# Side-chain substitutions in a minibinder against a Cystobacterineae Nudix hydrolase domain

A surface that mixes exposed hydrophobic groups with polar and charged ones poses a chemical problem: a binder must cover the former without stripping the latter of hydrogen-bonding partners. The site studied here, on a Nudix hydrolase domain-containing protein from Cystobacterineae, presented such a mixture to an 84-residue minibinder.

Target sequence: MKRWVDALARTGYRGAYTLARLYWLVRHPRTEGVFVGVWHAGRVLLLQNSYKHQLSMPGGGMDGGESPEQAGARELHEEVGLRVEASTLRPVFETVGTSENKDDHVRFLELDVDHEPTLTIDDREVTWAAFIDLDTALRLPVSPLVRAYLEHARSRR

Starting binder: MLVFEFSDDPNGPSDFPYSQRLRRLDDAGGHQQLMDALVKLLARQDSAADLIEQVLQAEDEEEIEAALLSYAARYPNVRVIVER

A model of the two together, with the target as the first chain:
Amino acid sequence: MKRWVDALARTGYRGAYTLARLYWLVRHPRTEGVFVGVWHAGRVLLLQNSYKHQLSMPGGGMDGGESPEQAGARELHEEVGLRVEASTLRPVFETVGTSENKDDHVRFLELDVDHEPTLTIDDREVTWAAFIDLDTALRLPVSPLVRAYLEHARSRR
Amino acid sequence: MLVFEFSDDPNGPSDFPYSQRLRRLDDAGGHQQLMDALVKLLARQDSAADLIEQVLQAEDEEEIEAALLSYAARYPNVRVIVER
Repeated sequence: MKRWVDALARTGYRGAYTLARLYWLVRHPRTEGVFVGVWHAGRVLLLQNSYKHQLSMPGGGMDGGESPEQAGARELHEEVGLRVEASTLRPVFETVGTSENKDDHVRFLELDVDHEPTLTIDDREVTWAAFIDLDTALRLPVSPLVRAYLEHARSRR
Repeated sequence: MLVFEFSDDPNGPSDFPYSQRLRRLDDAGGHQQLMDALVKLLARQDSAADLIEQVLQAEDEEEIEAALLSYAARYPNVRVIVER
């Protein structure tokens, strides 16, 4: 029941992610998403999901009736244990899907914190999280959406 | 068990001031420690970006270990020891 059970759990997450994505495409053909750039002293919070091969930022889909700020605050708590008021999240960047990506509308929110927060991650969903300086973050294998955000942030910060 | 260590001396030094003993990589704690070490290395040498990508793309622990060993074979300031 040792390492094989742990490997099956990780494989199960990848299978469940695929199935959940198919379910969303059938039931909710248009998906709205949010990412949150959390900044401390020139460093941005990056994370790795257990079911993805590229680094990302806190975020996820918007539930029905949520504002982007409410979804961002919820995802921060769920993924990294960070509790913030939705009103502290600032919208700074967004993208809208084309015909080949018409089911994606992604908003980027920002939060600046005075002290590096203590993070709580669920090893089954998030396998790594850390605050990374912007120059190093741009050299990491981040997703294309996160890269676009980081380039946008570099021009402003 | 895996030992990942490196030095700022590019010519294969006798000591490695940055050293971590990593649990098996099918354990989330070991993966977190590995990623932290790789990011520290990236701050010192750009070629670590390719290693990080290989680690993230790996399908299993064996592929991760192979990527680490291959990198260490090319960069004398990095040492990787796989223990059983």

Initially, binder helix 1 crossed target Gln48, Trp128 and Leu140, while helix 2 met target His53, Arg139 and Pro141. Each step was compared with the parent sequence, the best design so far, and only improvements were carried forward. All structures were modeled, and every binding effect is a prediction drawn from them rather than a measurement.

## Ala28Val + Asp36Leu

Once Ala28Val + Asp36Leu was introduced, predicted binding became far weaker. Loop residue Ala28 had rested against target Asp123, and Asp36 in helix 1 had hydrogen-bonded to target Trp128, which a leucine side chain cannot do. The variant could not be placed reliably, leaving the responsible substitution unidentified.

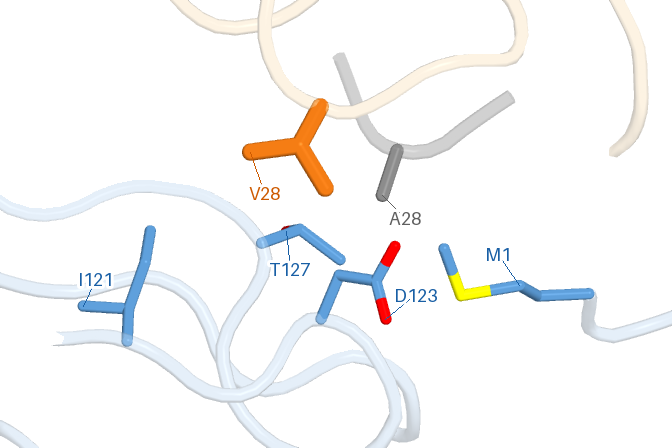
Ala28Val near target Asp123 and Thr127, with the old side chain gray, the new one orange and target residues blue. Throughout, dashed lines are the polar contacts of just the one model drawn; only those that persist from model to model count as bonds in the text.

## His31Asn + Met35Val

His31Asn + Met35Val counted as a heavy loss for predicted binding. In helix 1, His31 had hydrogen-bonded to target Gln48 and touched Thr127, while Met35 lay against target Trp128. No dependable binding orientation emerged, perhaps because the shorter side chains could not reach these partners.

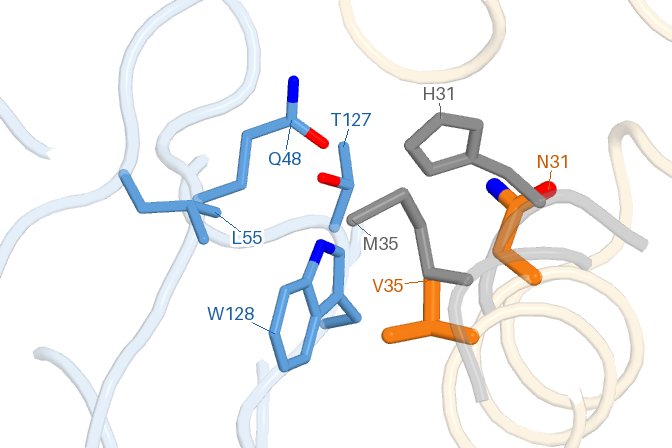
His31Asn + Met35Val with target Gln48, Leu55, Thr127 and Trp128.

## His31Tyr + Leu42Val

The His31Tyr + Leu42Val mutant was classified as enhancing predicted affinity and became the parent sequence. Tyr31 preserved histidine's contacts, including the hydrogen bond to target Gln48. Further along helix 1, Val42 still met target Leu140 but gave up Arg139, which now bonded to the backbone of binder Ala43.

Binder Val39 gained contact with target Ile132 and Leu140, while binder Ile52 left Leu140. The smaller valine may have let the helix settle closer, although neither substitution was tested alone.

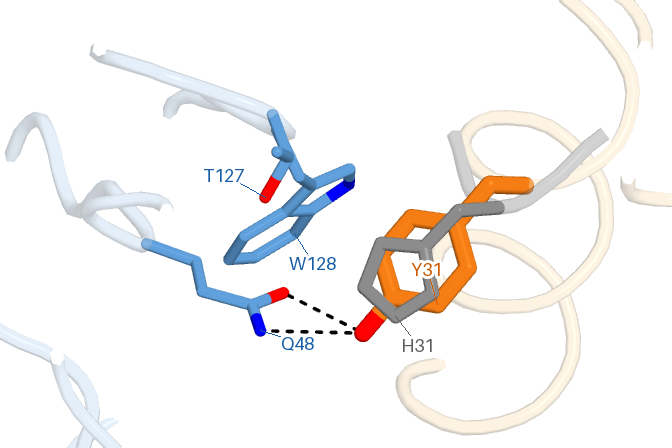
His31Tyr with target Gln48, Thr127 and Trp128.

## Ala37Met + Gln57Arg

Compared with the new parent sequence, Ala37Met + Gln57Arg was judged better in computed binding, and both substitutions were retained. Position 37 in helix 1 had no persistent target contact before or after. In helix 2, Arg57 stayed against target His53 and added a hydrogen bond to it, as binder Leu56 lost its backbone bond to that residue. Binder Val42 also gained contact with target Arg139. Arginine's long, hydrogen-donating side chain can suit a histidine neighbor, but the source of the gain remained uncertain.

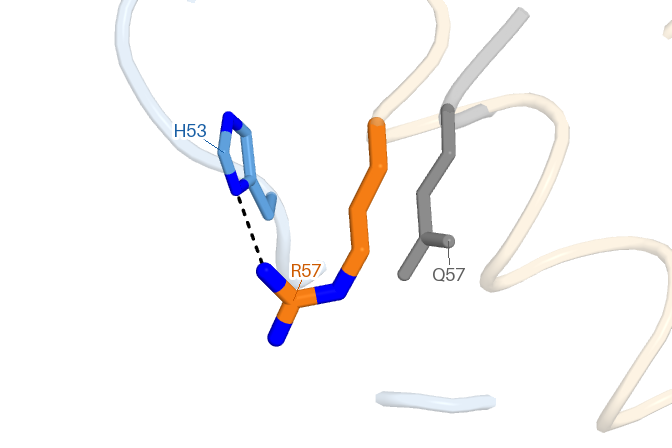
Gln57Arg beside target His53.

## Tyr31Arg + Val42Pro

Applied to this binder, Tyr31Arg + Val42Pro was predicted to be severely detrimental. Position 31 disengaged from target Gln48, position 42 from target Arg139 and Leu140, and binder Ala43 from target Thr136. Proline lacks the amide hydrogen that a helix uses and may have distorted helix 1, while flexible arginine offered no aromatic ring.

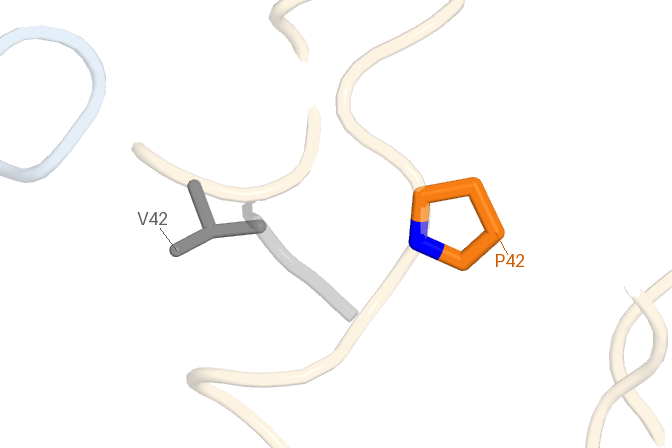
Val42Pro, with the old binder laid onto the new pose and no target residue near enough to draw.

## Val42Glu + Glu53Phe

With Val42Glu + Glu53Phe in place, the design became a weaker binder in the model. Glu42 formed a salt bridge and a backbone hydrogen bond with target Arg139, and Phe53 in helix 2 kept the contact with target Pro141. However, the binder shifted, and its Arg57 lost the bond to target His53. Holding a carboxylate against hydrophobic target Leu140 may have cost more than the salt bridge returned.

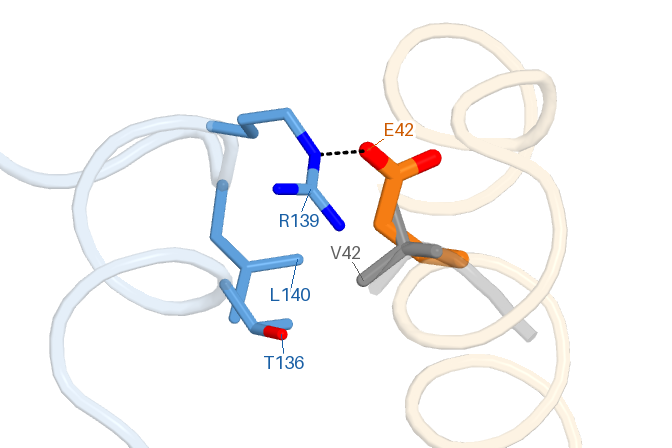
Val42Glu with target Thr136, Arg139 and Leu140.

## Asp27Ser + Ile64Val

Asp27Ser + Ile64Val could be called neutral for predicted binding. Neither loop position 27 nor position 64 in helix 3 engaged the target consistently in either form. The binder moved, losing its Val42 contact with target Arg139 and its Arg57 bond to target His53 without evident cost.

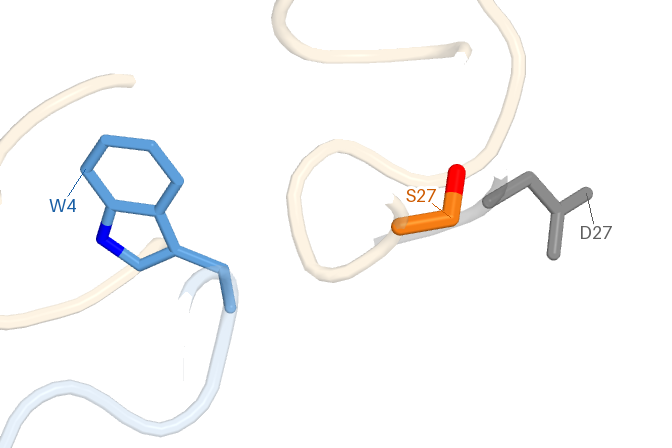
Asp27Ser near target Trp4.

## Val42Glu + Ala49Asn

The Val42Glu + Ala49Asn mutant was classed as sharply reducing predicted affinity. Glu42 again paired with target Arg139, whose backbone also bonded to Asn49 in helix 2, where alanine had only grazed the surface. The binder repositioned and made new contacts elsewhere, but its Asp46 lost the salt bridge to Arg139, and its Val39 and Ala43 left target Ile132 and Thr136. The new polar interactions apparently displaced more useful ones.

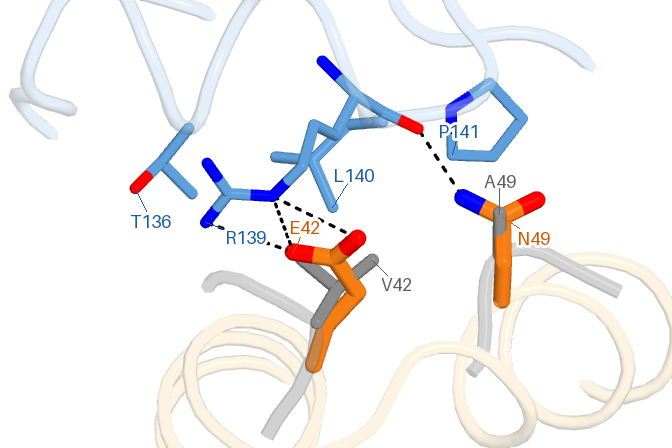
Val42Glu + Ala49Asn with target Thr136, Arg139, Leu140 and Pro141.

## Gln45Arg + Glu53Phe

Against the parent sequence, the modeled binding of Gln45Arg + Glu53Phe was judged far worse. Loop position 45, previously without a regular partner, now brushed target Arg139, while Phe53 scarcely reached target Pro141. The binder shifted and lost its Arg57 bond to target His53. Repulsion between binder Arg45 and target Arg139 was one plausible cause, and a poorly fitting phenyl ring another.

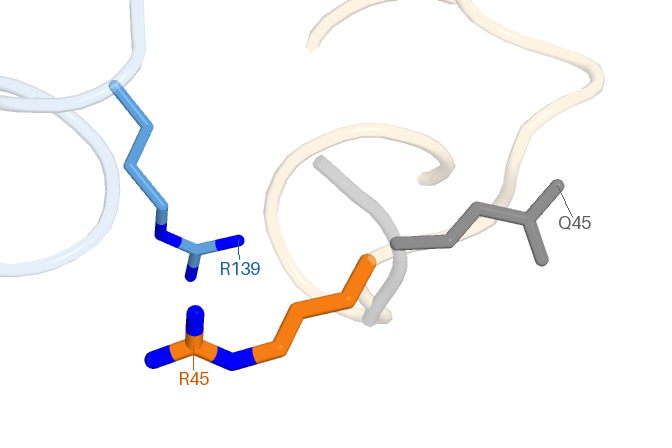
Gln45Arg near target Arg139.

## Ala43Tyr + Asp60Val

Ala43Tyr + Asp60Val was predicted to harm binding greatly. In helix 1, Tyr43 kept alanine's contact with target Thr136 and made a backbone hydrogen bond to Arg139, but binder Val42 lost contact with that arginine. Loop position 60 remained unengaged, making tyrosine's bulk the likelier cause.

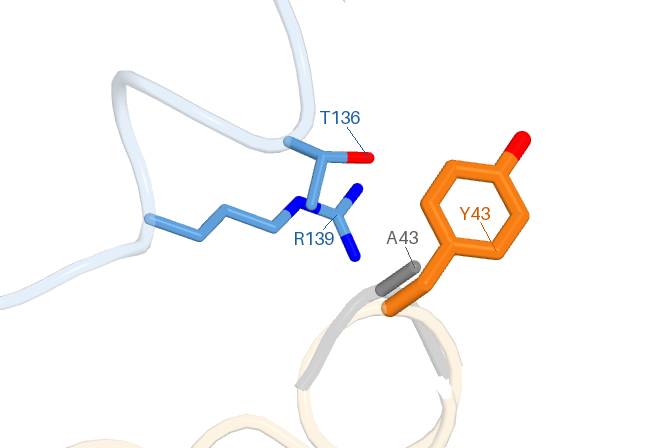
Ala43Tyr with target Thr136 and Arg139.

## Gln32Leu + Asp60Met

After Gln32Leu + Asp60Met was introduced, the design was expected to bind more weakly. Leu32 in helix 1 lay against target Trp128 as glutamine had, and position 60 still lacked a stable partner. Binder Arg57 lost its bond to target His53, but that loss had been tolerated earlier, so the contacts did not explain the decline.

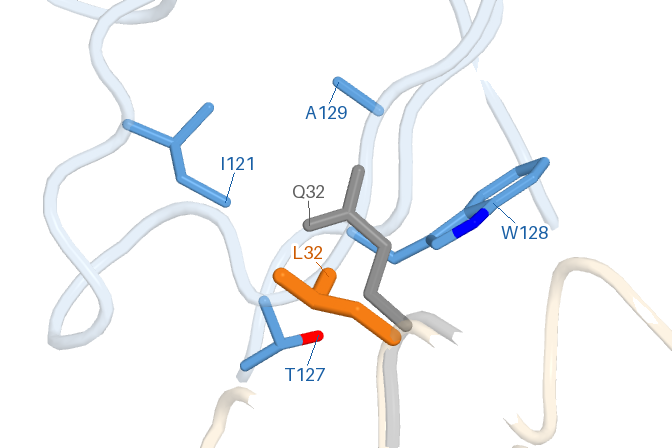
Gln32Leu with target Ile121, Thr127, Trp128 and Ala129.

## Met35Tyr + Ala49Glu

Met35Tyr + Ala49Glu amounted to a large loss in predicted binding. Tyr35 remained against target Trp128, and Glu49 met target Arg139 more fully than alanine had. As the binder shifted, its Tyr31 lost the bond to target Gln48, its Ala43 left target Thr136, and its Leu56 replaced Glu53 against target Pro141. Either larger side chain may have pushed the helices out of position.

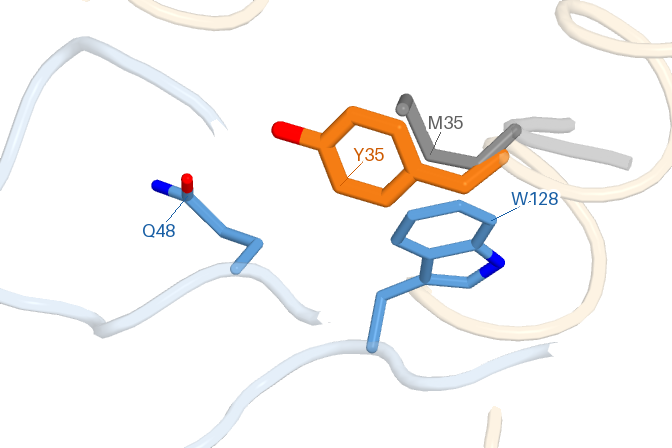
Met35Tyr with target Gln48 and Trp128.

## Glu53Arg + Asp60Leu

The Glu53Arg + Asp60Leu mutant was classified as neutral in computed affinity. Arg53 maintained contact with target Pro141 despite the charge reversal, suggesting that this contact relied on the side chain's methylene groups. Leu60 newly reached target Arg10, while binder Arg57 lost its bond to target His53.

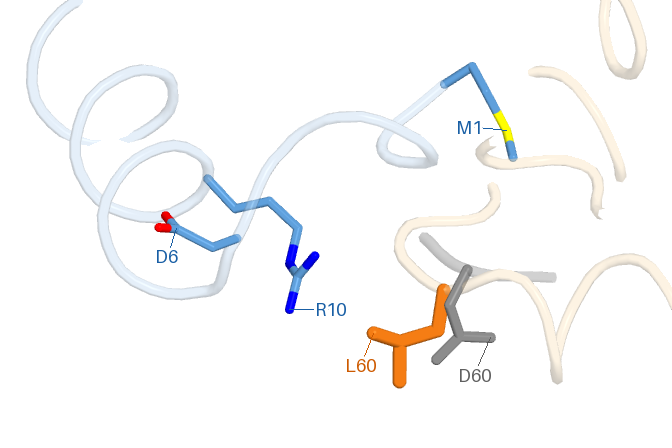
Asp60Leu with target Met1, Asp6 and Arg10.

## Val39Asn + Val42Phe

Set against the parent sequence, Val39Asn + Val42Phe was judged far worse in predicted binding. Binder Val39 had touched target Trp128, Ile132 and Leu140, while Val42 met target Arg139 and Leu140. No reliable complex was obtained. A polar amide probably suited this hydrophobic patch poorly, and phenylalanine may have been too large.

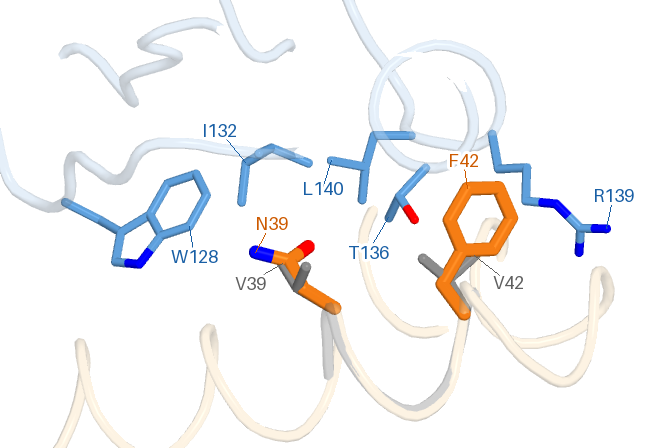
Val39Asn + Val42Phe laid onto the earlier design's pose, with target Trp128, Ile132, Arg139 and Leu140.

## Asp26His + Asp60Leu

Applied to the parent sequence, Asp26His + Asp60Leu was predicted to be neutral for binding. Neither loop position held a lasting target contact before or after. Binder Asp26 had formed a salt bridge with target Arg3 in the starting design, but this was already absent from the parent sequence.

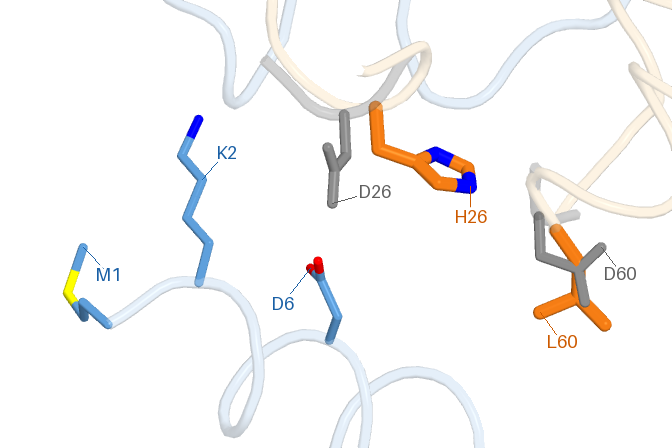
Asp26His + Asp60Leu with target Met1, Lys2 and Asp6.

## Arg57Met + Asp60Glu

Once Arg57Met + Asp60Glu was introduced, modeled binding became neither appreciably tighter nor weaker. Met57 lay against target His53 without arginine's hydrogen bond, Glu60 grazed target Trp4, and binder Glu59 gained a salt bridge with target Arg14. Either the hydrogen bond mattered little or the new contacts offset its loss.

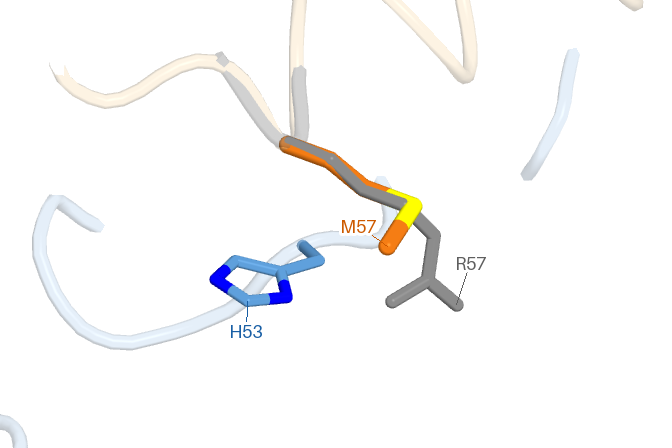
Arg57Met beside target His53.

## His31Tyr + Ala37Met + Leu42Val + Gln57Arg

The best design combined the substitutions from the third and fourth steps and was predicted to bind better than the starting binder, through a confidently modeled interface.

Final binder: MLVFEFSDDPNGPSDFPYSQRLRRLDDAGGYQQLMDMLVKLVARQDSAADLIEQVLRAEDEEEIEAALLSYAARYPNVRVIVER

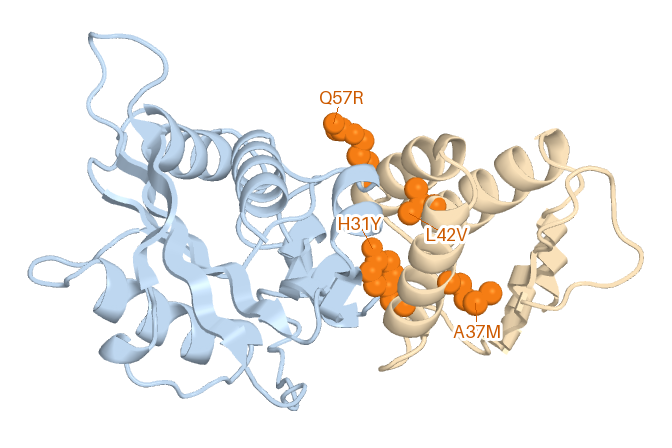
The final complex, with the target pale blue, the binder pale orange and side chains differing from the start as orange spheres.

The predictions favored a compact hydrophobic face on binder helix 1: flexible Met35 against target Trp128, Val39 and Val42 around target Leu140, and small Ala43 against target Thr136. Polar interactions bordered this face, with binder Tyr31, Asp36 and Asp46 bonding to target Gln48, Trp128 and Arg139, respectively, and binder Gln32 also resting on Trp128. In helix 2, Ile52 and a long, flexible side chain at position 53 covered target Pro141, while Leu56 and either arginine or methionine at position 57 covered target His53.

The predictions disfavored variants with aromatic residues at binder positions 35, 42, 43 or 53, asparagine at 39, glutamate or proline at 42, arginine at 45, or larger side chains at 49. Loop positions 26, 27 and 60 accepted some changes without benefit. Because substitutions came in pairs, these individual preferences remain inferences, but preserving the existing packing generally fared better than adding polar contacts to target Arg139.